How does a small helical protein hold on to a surface where nonpolar side chains lie among charged and polar ones? It must cover the oily patches without stranding groups that need water or a partner. Here the surface belongs to an IrrE N-terminal-like domain-containing protein from Micrococcales, and the binder is an 86-residue minibinder.

Target sequence: MEDMLDVARERGVRVAWRDLGRRNGEYHSTGLIVLNPKRSLTVQRVTLAHELGHARYGHTWTEDAAAHRRNERLADEHAAALLIGVGEYAAAERTVGPHLGALARELGVTAQIVEAWQRLAQRTRRIA

Starting binder: MKKLTKVVVDFYNIGSNQKGLSKKEIRKSIKKLKKAIEKGLKSKDKKERRVAKELAKILKEIEKGFKKYGKIPFILLLELVDVLND

This is the structural model for those sequences.
């Protein structure tokens, strides 16, 4: 959790907490991320990293479903790069095997973030 | 581009999309990679023999991981590509 708060501070993004009901967090284009304190620390950490992705790319609300899905995928990939180092991933997979659930538990993230990490790693290592 | 490199790239692309593949298809891909590595180990080119030697180490781990888990561990696919990019 502290690691992502340090990243937010470095980027000039403010972080606040508010009961958001069923939502995990939100990003305001004014440079504010709001997190739900009712969620686990793991969910808050993942959510903060995800919202930092929206802040980095300047994502805004859209009614275009395809654009929304792309923005969410990019935010997840950004979050994965922040949360998981390549050496950390390698050690985790060697310890618990390649199953997404076991990897997520070992790495302290969600299965969705592990999957996003894998897609990012594959995309950045294509051989032309 | 050398034939060994092409086979490794093909294997990497197949392995990165394992969800849609049967175990038989994955085994066939592993076998194709193994044959290409074996040819590279016998190459007259010293650089190709060195590369094939490193790939052979990773292939051994791929075979172990596939036997144990029923899928190729993702990190081993990344290691194959890293050898080629070195």
């Amino acid at each position: 959790m502290e690691d992502m708060l340090d990243v937010a501070r470095e980027r000039g993004v403010r972080v606040a907490w508010r009961d958001l009901g069923r939502r995990n967090g939100e990003y305001h284009s004014t440079g504010l991320i709001v997190l739900n304190p009712k969620r686990s620390l793991t969910v808050q950490r993942v959510t903060l990293a995800h919202e930092l992705g929206h802040a980095r790319y300047g994502h805004t609300w859209t009614e275009d479903a395809a654009a929304h899905r792309r923005n969410e995928r990019l935010a997840d990939e950004h979050a994965a790069a922040l949360l998981i180092g390549v050496g950390e991933y390698a050690a985790a997979e060697r310890t618990v095997g390649p199953h997404l659930g076991a990897l997520a538990r070992e790495l302290g993230v969600t299965a969705q973030i592990v999957e996003a990490w894998q897609r990012l790693a594959q995309r950045t290592r294509r051989i032309a | 581009m050398k034939k060994l490199t092409k086979v490794v790239v093909d294997f990497y692309n197949i392995g990165s999309n394992q969800k849609g593949l049967s175990k038989k298809e994955i085994r066939k891909s592993i076998k194709k990679l193994k044959k290409a590595i074996e040819k590279g180990l016998k190459s007259k080119d010293k650089k190709e023999r060195r590369v094939a030697k490193e790939l052979a180490k990773i292939l051994k781990e791929i075979e172990k991981g596939f036997k144990k888990y029923g899928k190729i561990p993702f990190i081993l696919l990344l290691e194959l590509v890293d050898v080629l990019n070195d």

All structures and binding outcomes here are computed, and none has been measured. Each variant is made from, and compared with, the best design so far, called the reference. Replacements are always in the binder.

## Position 75

Ile75, in helix 4, rests against the target's Tyr89, Ala90 and Glu93, and its backbone hydrogen-bonds to Glu93. Is binding tighter or looser with proline in place of Ile75?

Far looser, by prediction, with no reliable bound arrangement. Proline lacks a backbone NH, so it probably forfeits the hydrogen bond along with isoleucine's packing.

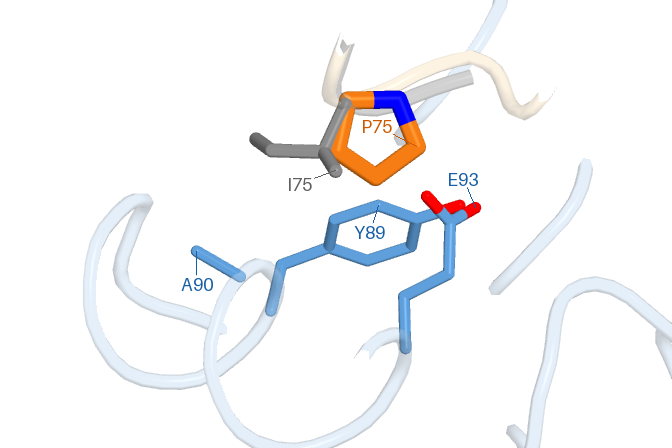
Proline (orange) in place of Ile75 (gray), overlaid on the reference pose, with target Tyr89, Ala90 and Glu93 in blue. Throughout, dashed lines are the polar contacts of just the one model drawn; only those that persist from model to model count as bonds in the text.

## Position 74

Phe74, in helix 4, touches the target's Tyr89, Trp117, Gln118 and Ala121, and its backbone also bonds to Glu93. Is lysine in place of Phe74 likely to gain or lose affinity?

It is expected to lose a great deal. The binder can no longer be placed with confidence, plausibly because a flexible, charged chain substitutes poorly for a ring in this largely nonpolar pocket.

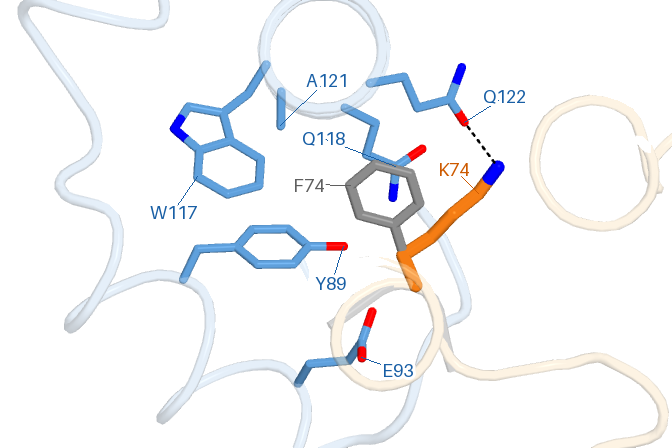
Lysine in place of Phe74, with target Tyr89, Glu93, Trp117, Gln118, Ala121 and Gln122.

## Position 69

Tyr69, in helix 3, lies on Gly97 and Pro98 in a target loop. Does glutamine in place of Tyr69 do anything to binding?

Yes, it greatly weakens predicted binding, and no dependable complex emerges. Glycine and proline probably offer a surface that a broad ring covers better than a polar amide.

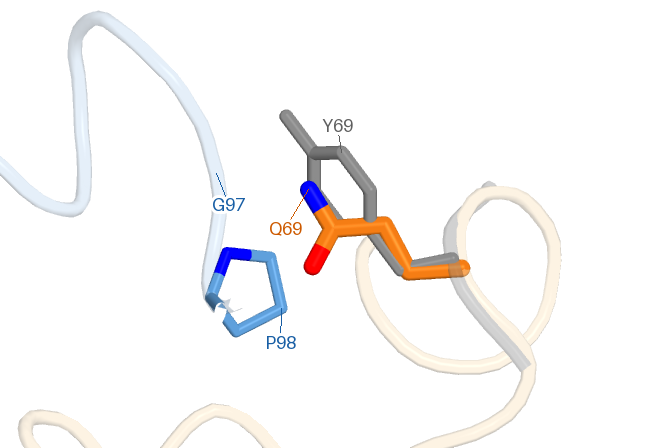
Glutamine in place of Tyr69, overlaid on the reference pose, with target Gly97 and Pro98.

## Position 71

Lys71, in a binder loop, leans on the target's Pro98. Does arginine in place of Lys71 tighten or loosen binding?

Neither, really, in the prediction, so lysine stays. Arginine reaches the target's His99 as well as Pro98, but one long, positive side chain seems about as useful here as the other.

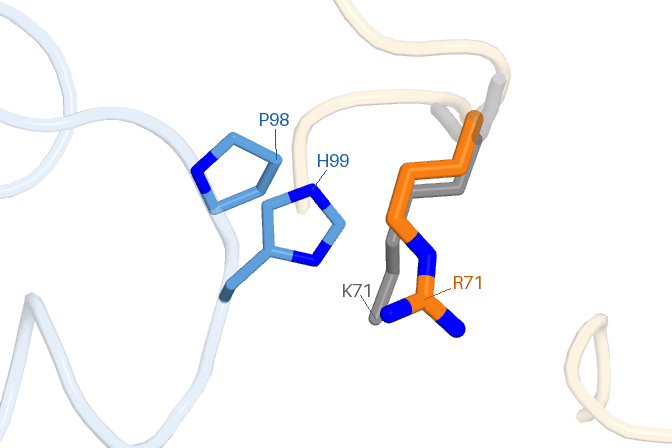
Arginine in place of Lys71, with target Pro98 and His99.

## Position 12

Tyr12, in helix 1, sits against the target's Gln122. Should affinity rise or fall with phenylalanine in place of Tyr12?

It is predicted to rise, and this variant becomes the reference. Phe12 still meets Gln122, so the contacts do not explain the gain. Removing the hydroxyl may make the ring less costly to bury.

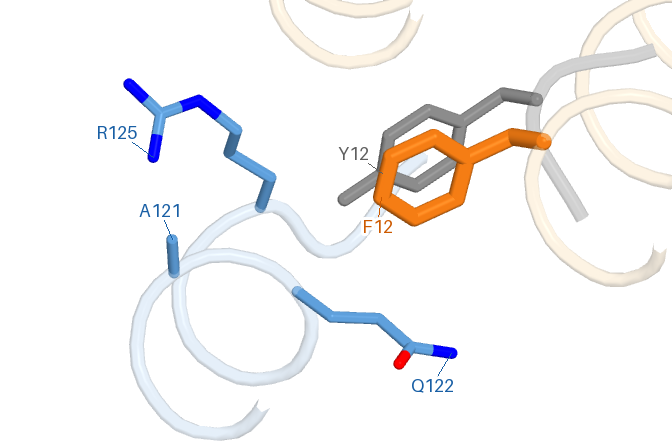
Phenylalanine in place of Tyr12, with target Ala121, Gln122 and Arg125.

## Position 71 again

In this reference, Lys71 touches the target's Pro98 and His99. Does leucine in place of Lys71 matter to binding?

Yes, it strengthens modelled binding and is carried forward. Leucine keeps both partners, although the binder's Val81 loses touch with target Arg125. Since arginine brings no gain, this spot probably prefers compact nonpolar packing to a flexible, charged chain.

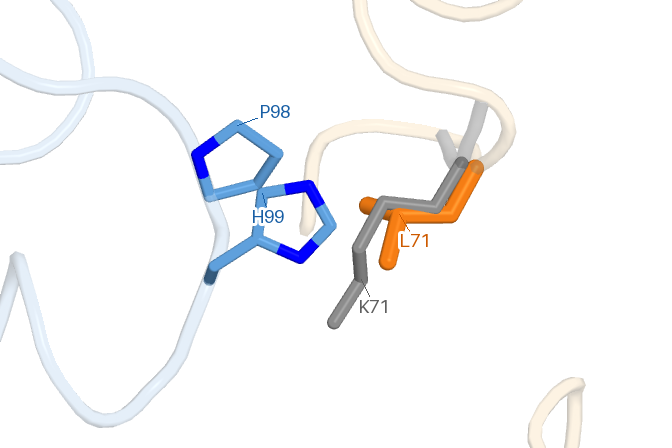
Leucine in place of Lys71, with target Pro98 and His99.

## Position 19

Lys19, in a binder loop, forms a salt bridge with the target's Glu115. Tighter or looser binding with arginine in place of Lys19?

Tighter, as computed, and Arg19 joins the reference. It keeps the salt bridge, lies against target Leu100 and hydrogen-bonds to target Gln118. Its broad guanidinium group, rich in hydrogen-bond donors, seems to reach partners that lysine misses.

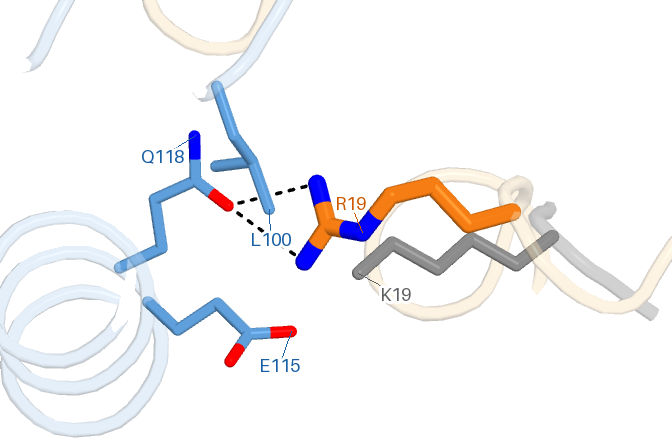
Arginine in place of Lys19, with target Leu100, Glu115 and Gln118.

## Positions 13 and 14

In helix 1, Asn13 only grazes the target's Gln122, and Ile14 makes no lasting target contact. Is a variant with tyrosine in place of Asn13 and lysine in place of Ile14 likely to gain or lose affinity?

A gain is predicted, and both replacements are kept. Tyr13 settles against Gln122, while Lys14 stays off the target. The binder's Phe12 now reaches target Ile127, and the binder's Asn85 hydrogen-bonds to the target backbone at Arg126 and Ala128. Better seating may explain the gain, but neither replacement can be credited alone.

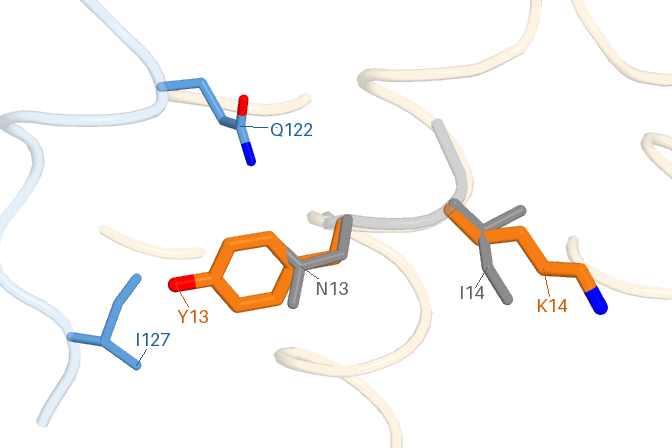
Tyrosine in place of Asn13 and lysine in place of Ile14, with target Gln122 and Ile127.

## Position 16

Ser16, in helix 1, also touches the target's Gln122. Does threonine in place of Ser16 change binding at all?

Not really, the prediction is neutral, and serine stays. Threonine keeps the same contact, and its extra methyl group apparently finds nothing useful to cover.

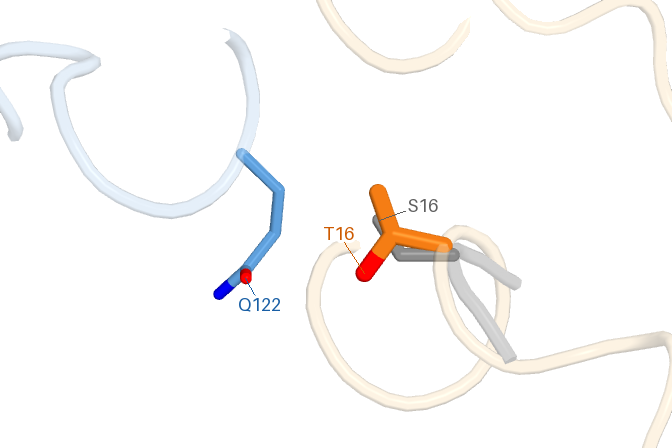
Threonine in place of Ser16, with target Gln122.

## Position 19 again

Arg19 now contacts the target's Leu100 and Gln118, without its earlier salt bridge. Is binding tighter or looser with lysine in place of Arg19?

It is modelled as looser, so arginine remains. Lysine pairs with target Glu115 but gives up both of arginine's contacts, and the binder's Pro73 leaves target Glu93. The salt bridge appears to be worth less than the lost packing and hydrogen bond.

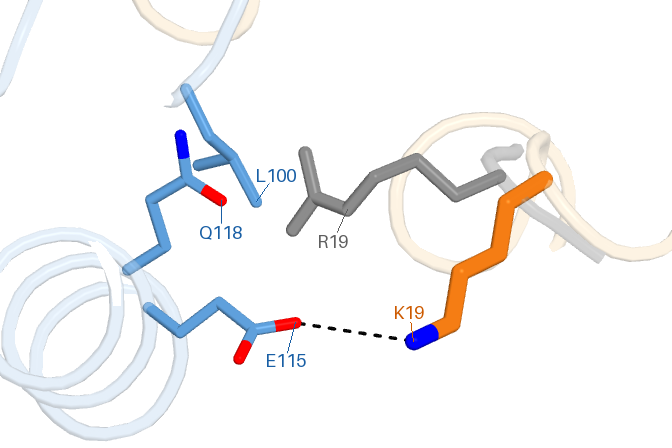
Lysine in place of Arg19, with target Leu100, Glu115 and Gln118.

## Position 15

Gly15, in helix 1, has no regular partner on the target. Would alanine in place of Gly15 gain or lose affinity?

Probably neither, as computed affinity holds and the reference is unchanged. Alanine also stays clear of the target, while the binder's Leu71 loses contact with target Pro98. Alanine generally favors helices, but no benefit shows here.

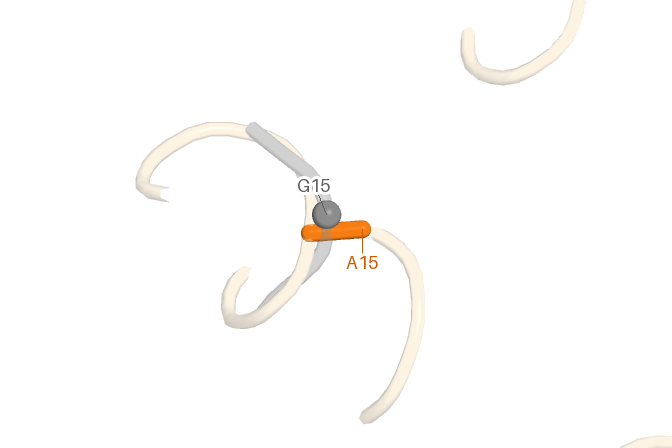
Alanine in place of Gly15, with no target residue near enough to draw.

## Position 73

Pro73, in the loop before helix 4, rests on the target's Glu93. Does lysine in place of Pro73 affect binding?

Yes, predicted binding weakens sharply, with no trustworthy pose. Proline's rigid ring may hold the binder's Phe74 and Ile75 where their backbones can bond to Glu93, a job lysine would do poorly.

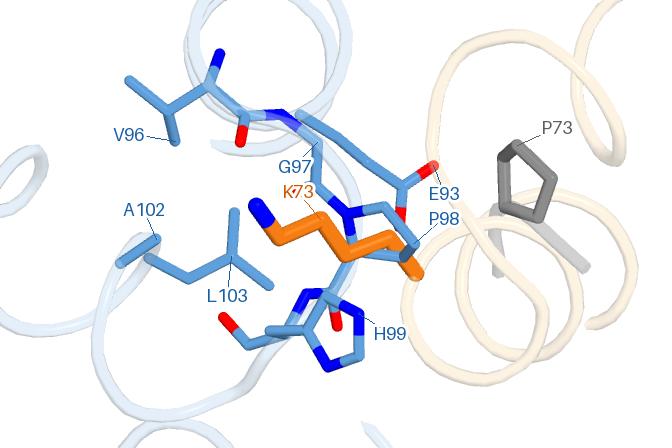
Lysine in place of Pro73, overlaid on the reference pose, with target residues including Glu93, Val96, Pro98 and His99.

## Positions 82 and 84

In helix 4, Asp82 forms a salt bridge with the target's Arg125, and Leu84 brushes target Ala128. Tighter or looser with threonine in place of Asp82 and glycine in place of Leu84?

Much looser, by prediction. Thr82 hardly reaches Arg125, and Gly84 has no stable contact. The binder's Leu71, Pro73 and Asn85 lose target Pro98, Glu93 and Arg126, respectively. The missing charge pair and a helix loosened by glycine could both contribute, and this variant cannot separate them.

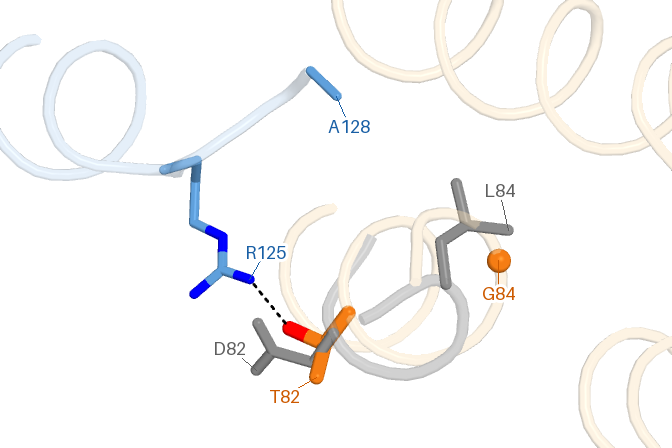
Threonine in place of Asp82 and glycine in place of Leu84, with target Arg125 and Ala128.

## Positions 29 and 71

Ser29, in helix 2, makes no consistent target contact, while Leu71 covers the target's Pro98 and His99. Is affinity likely to rise or fall with alanine in place of Ser29 and lysine in place of Leu71?

It is expected to fall steeply. Ala29 stays off the target and Lys71 keeps leucine's partners, but the binder's Tyr13 loses target Gln122, and its Arg19 loses target Leu100 and Gln118. This fits the earlier preference for leucine, though Ala29 may share the blame.

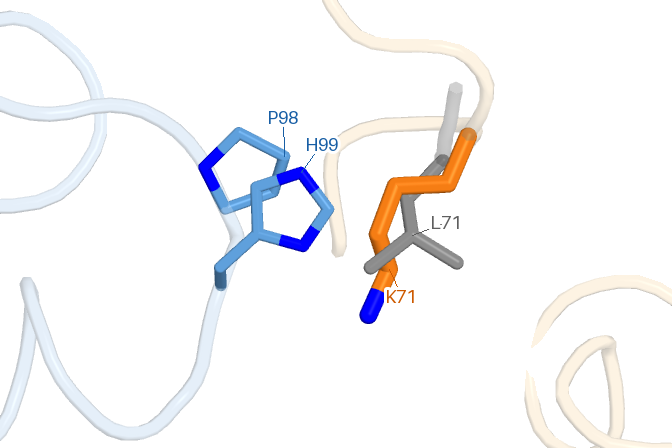
Lysine in place of Leu71, with target Pro98 and His99.

## A ring at position 19

Arg19 lies against the target's Leu100 and hydrogen-bonds to Gln118. Does tryptophan in place of Arg19 make any difference?

Yes, it greatly weakens computed binding. Trp19 finds no lasting partner, the binder's Phe12 leaves target Ile127, and hydrogen bonds from binder Tyr69 to target His99 and binder Asn85 to target Arg126 disappear. Taken with the lysine results, this suggests that neither bulk nor charge alone matches arginine's reach and hydrogen bonding.

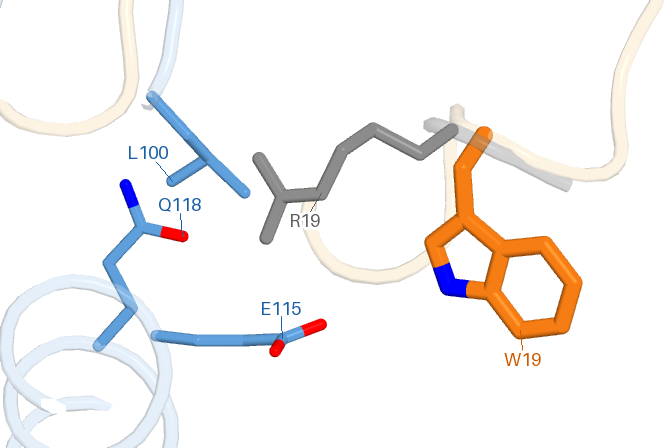
Tryptophan in place of Arg19, with target Leu100, Glu115 and Gln118.

## Position 78

Leu78, in helix 4, nestles against the target's Ala121 and Arg125. Does aspartate in place of Leu78 tighten or loosen binding?

It loosens predicted binding greatly. Asp78 trades that packing for a backbone hydrogen bond with Arg125. The binder's Phe12, Phe74 and Ile75 pick up target Arg125, Pro98 and Arg94, respectively, but Phe74 leaves target Tyr89 and Trp117, and binder Pro73 leaves target Glu93. A charge here seems to unseat the nonpolar core despite the nearby arginine.

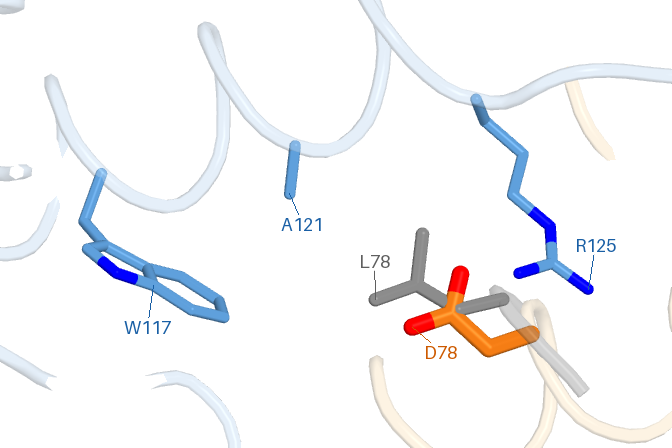
Aspartate in place of Leu78, with target Trp117, Ala121 and Arg125.

## What the predictions favor

The best design carries phenylalanine in place of Tyr12, tyrosine in place of Asn13, lysine in place of Ile14, arginine in place of Lys19 and leucine in place of Lys71. It is predicted to bind far better than the starting binder, through a confidently modelled interface.

Final binder: MKKLTKVVVDFFYKGSNQRGLSKKEIRKSIKKLKKAIEKGLKSKDKKERRVAKELAKILKEIEKGFKKYGLIPFILLLELVDVLND

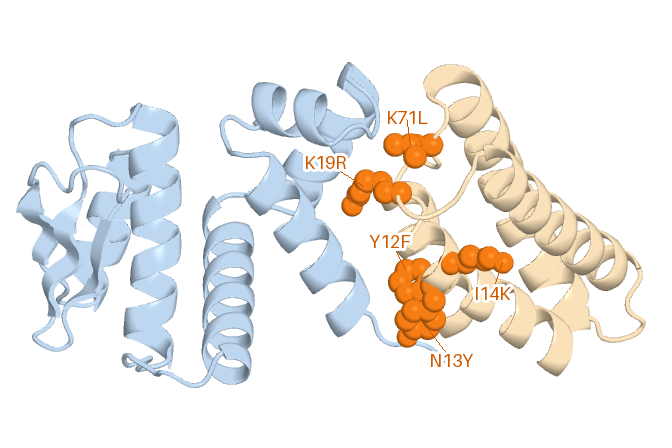
The final complex, with the target pale blue, the binder pale orange and side chains that differ from the start as orange spheres.

The predictions favor a nonpolar core on binder helix 4, with aromatic Phe74 and aliphatic Ile75 and Leu78, preceded by rigid Pro73 and with backbone groups free to bond to target Glu93. Against the target loop around Pro98, they favor a ring at binder position 69 and leucine at 71.

Around that core, they favor phenylalanine at 12 against target Gln122 and arginine at 19 reaching target Leu100 and Gln118. The binder's Tyr13 and Lys14 are supported only as a pair, as are Leu84 and Asp82, the partner of target Arg125.

Modest replacements at binder positions 15 and 16 change little. The predictions argue against charges at 73, 74 or 78, proline at 75, glutamine at 69 and tryptophan at 19, and against giving up good packing merely because an opposite charge lies nearby.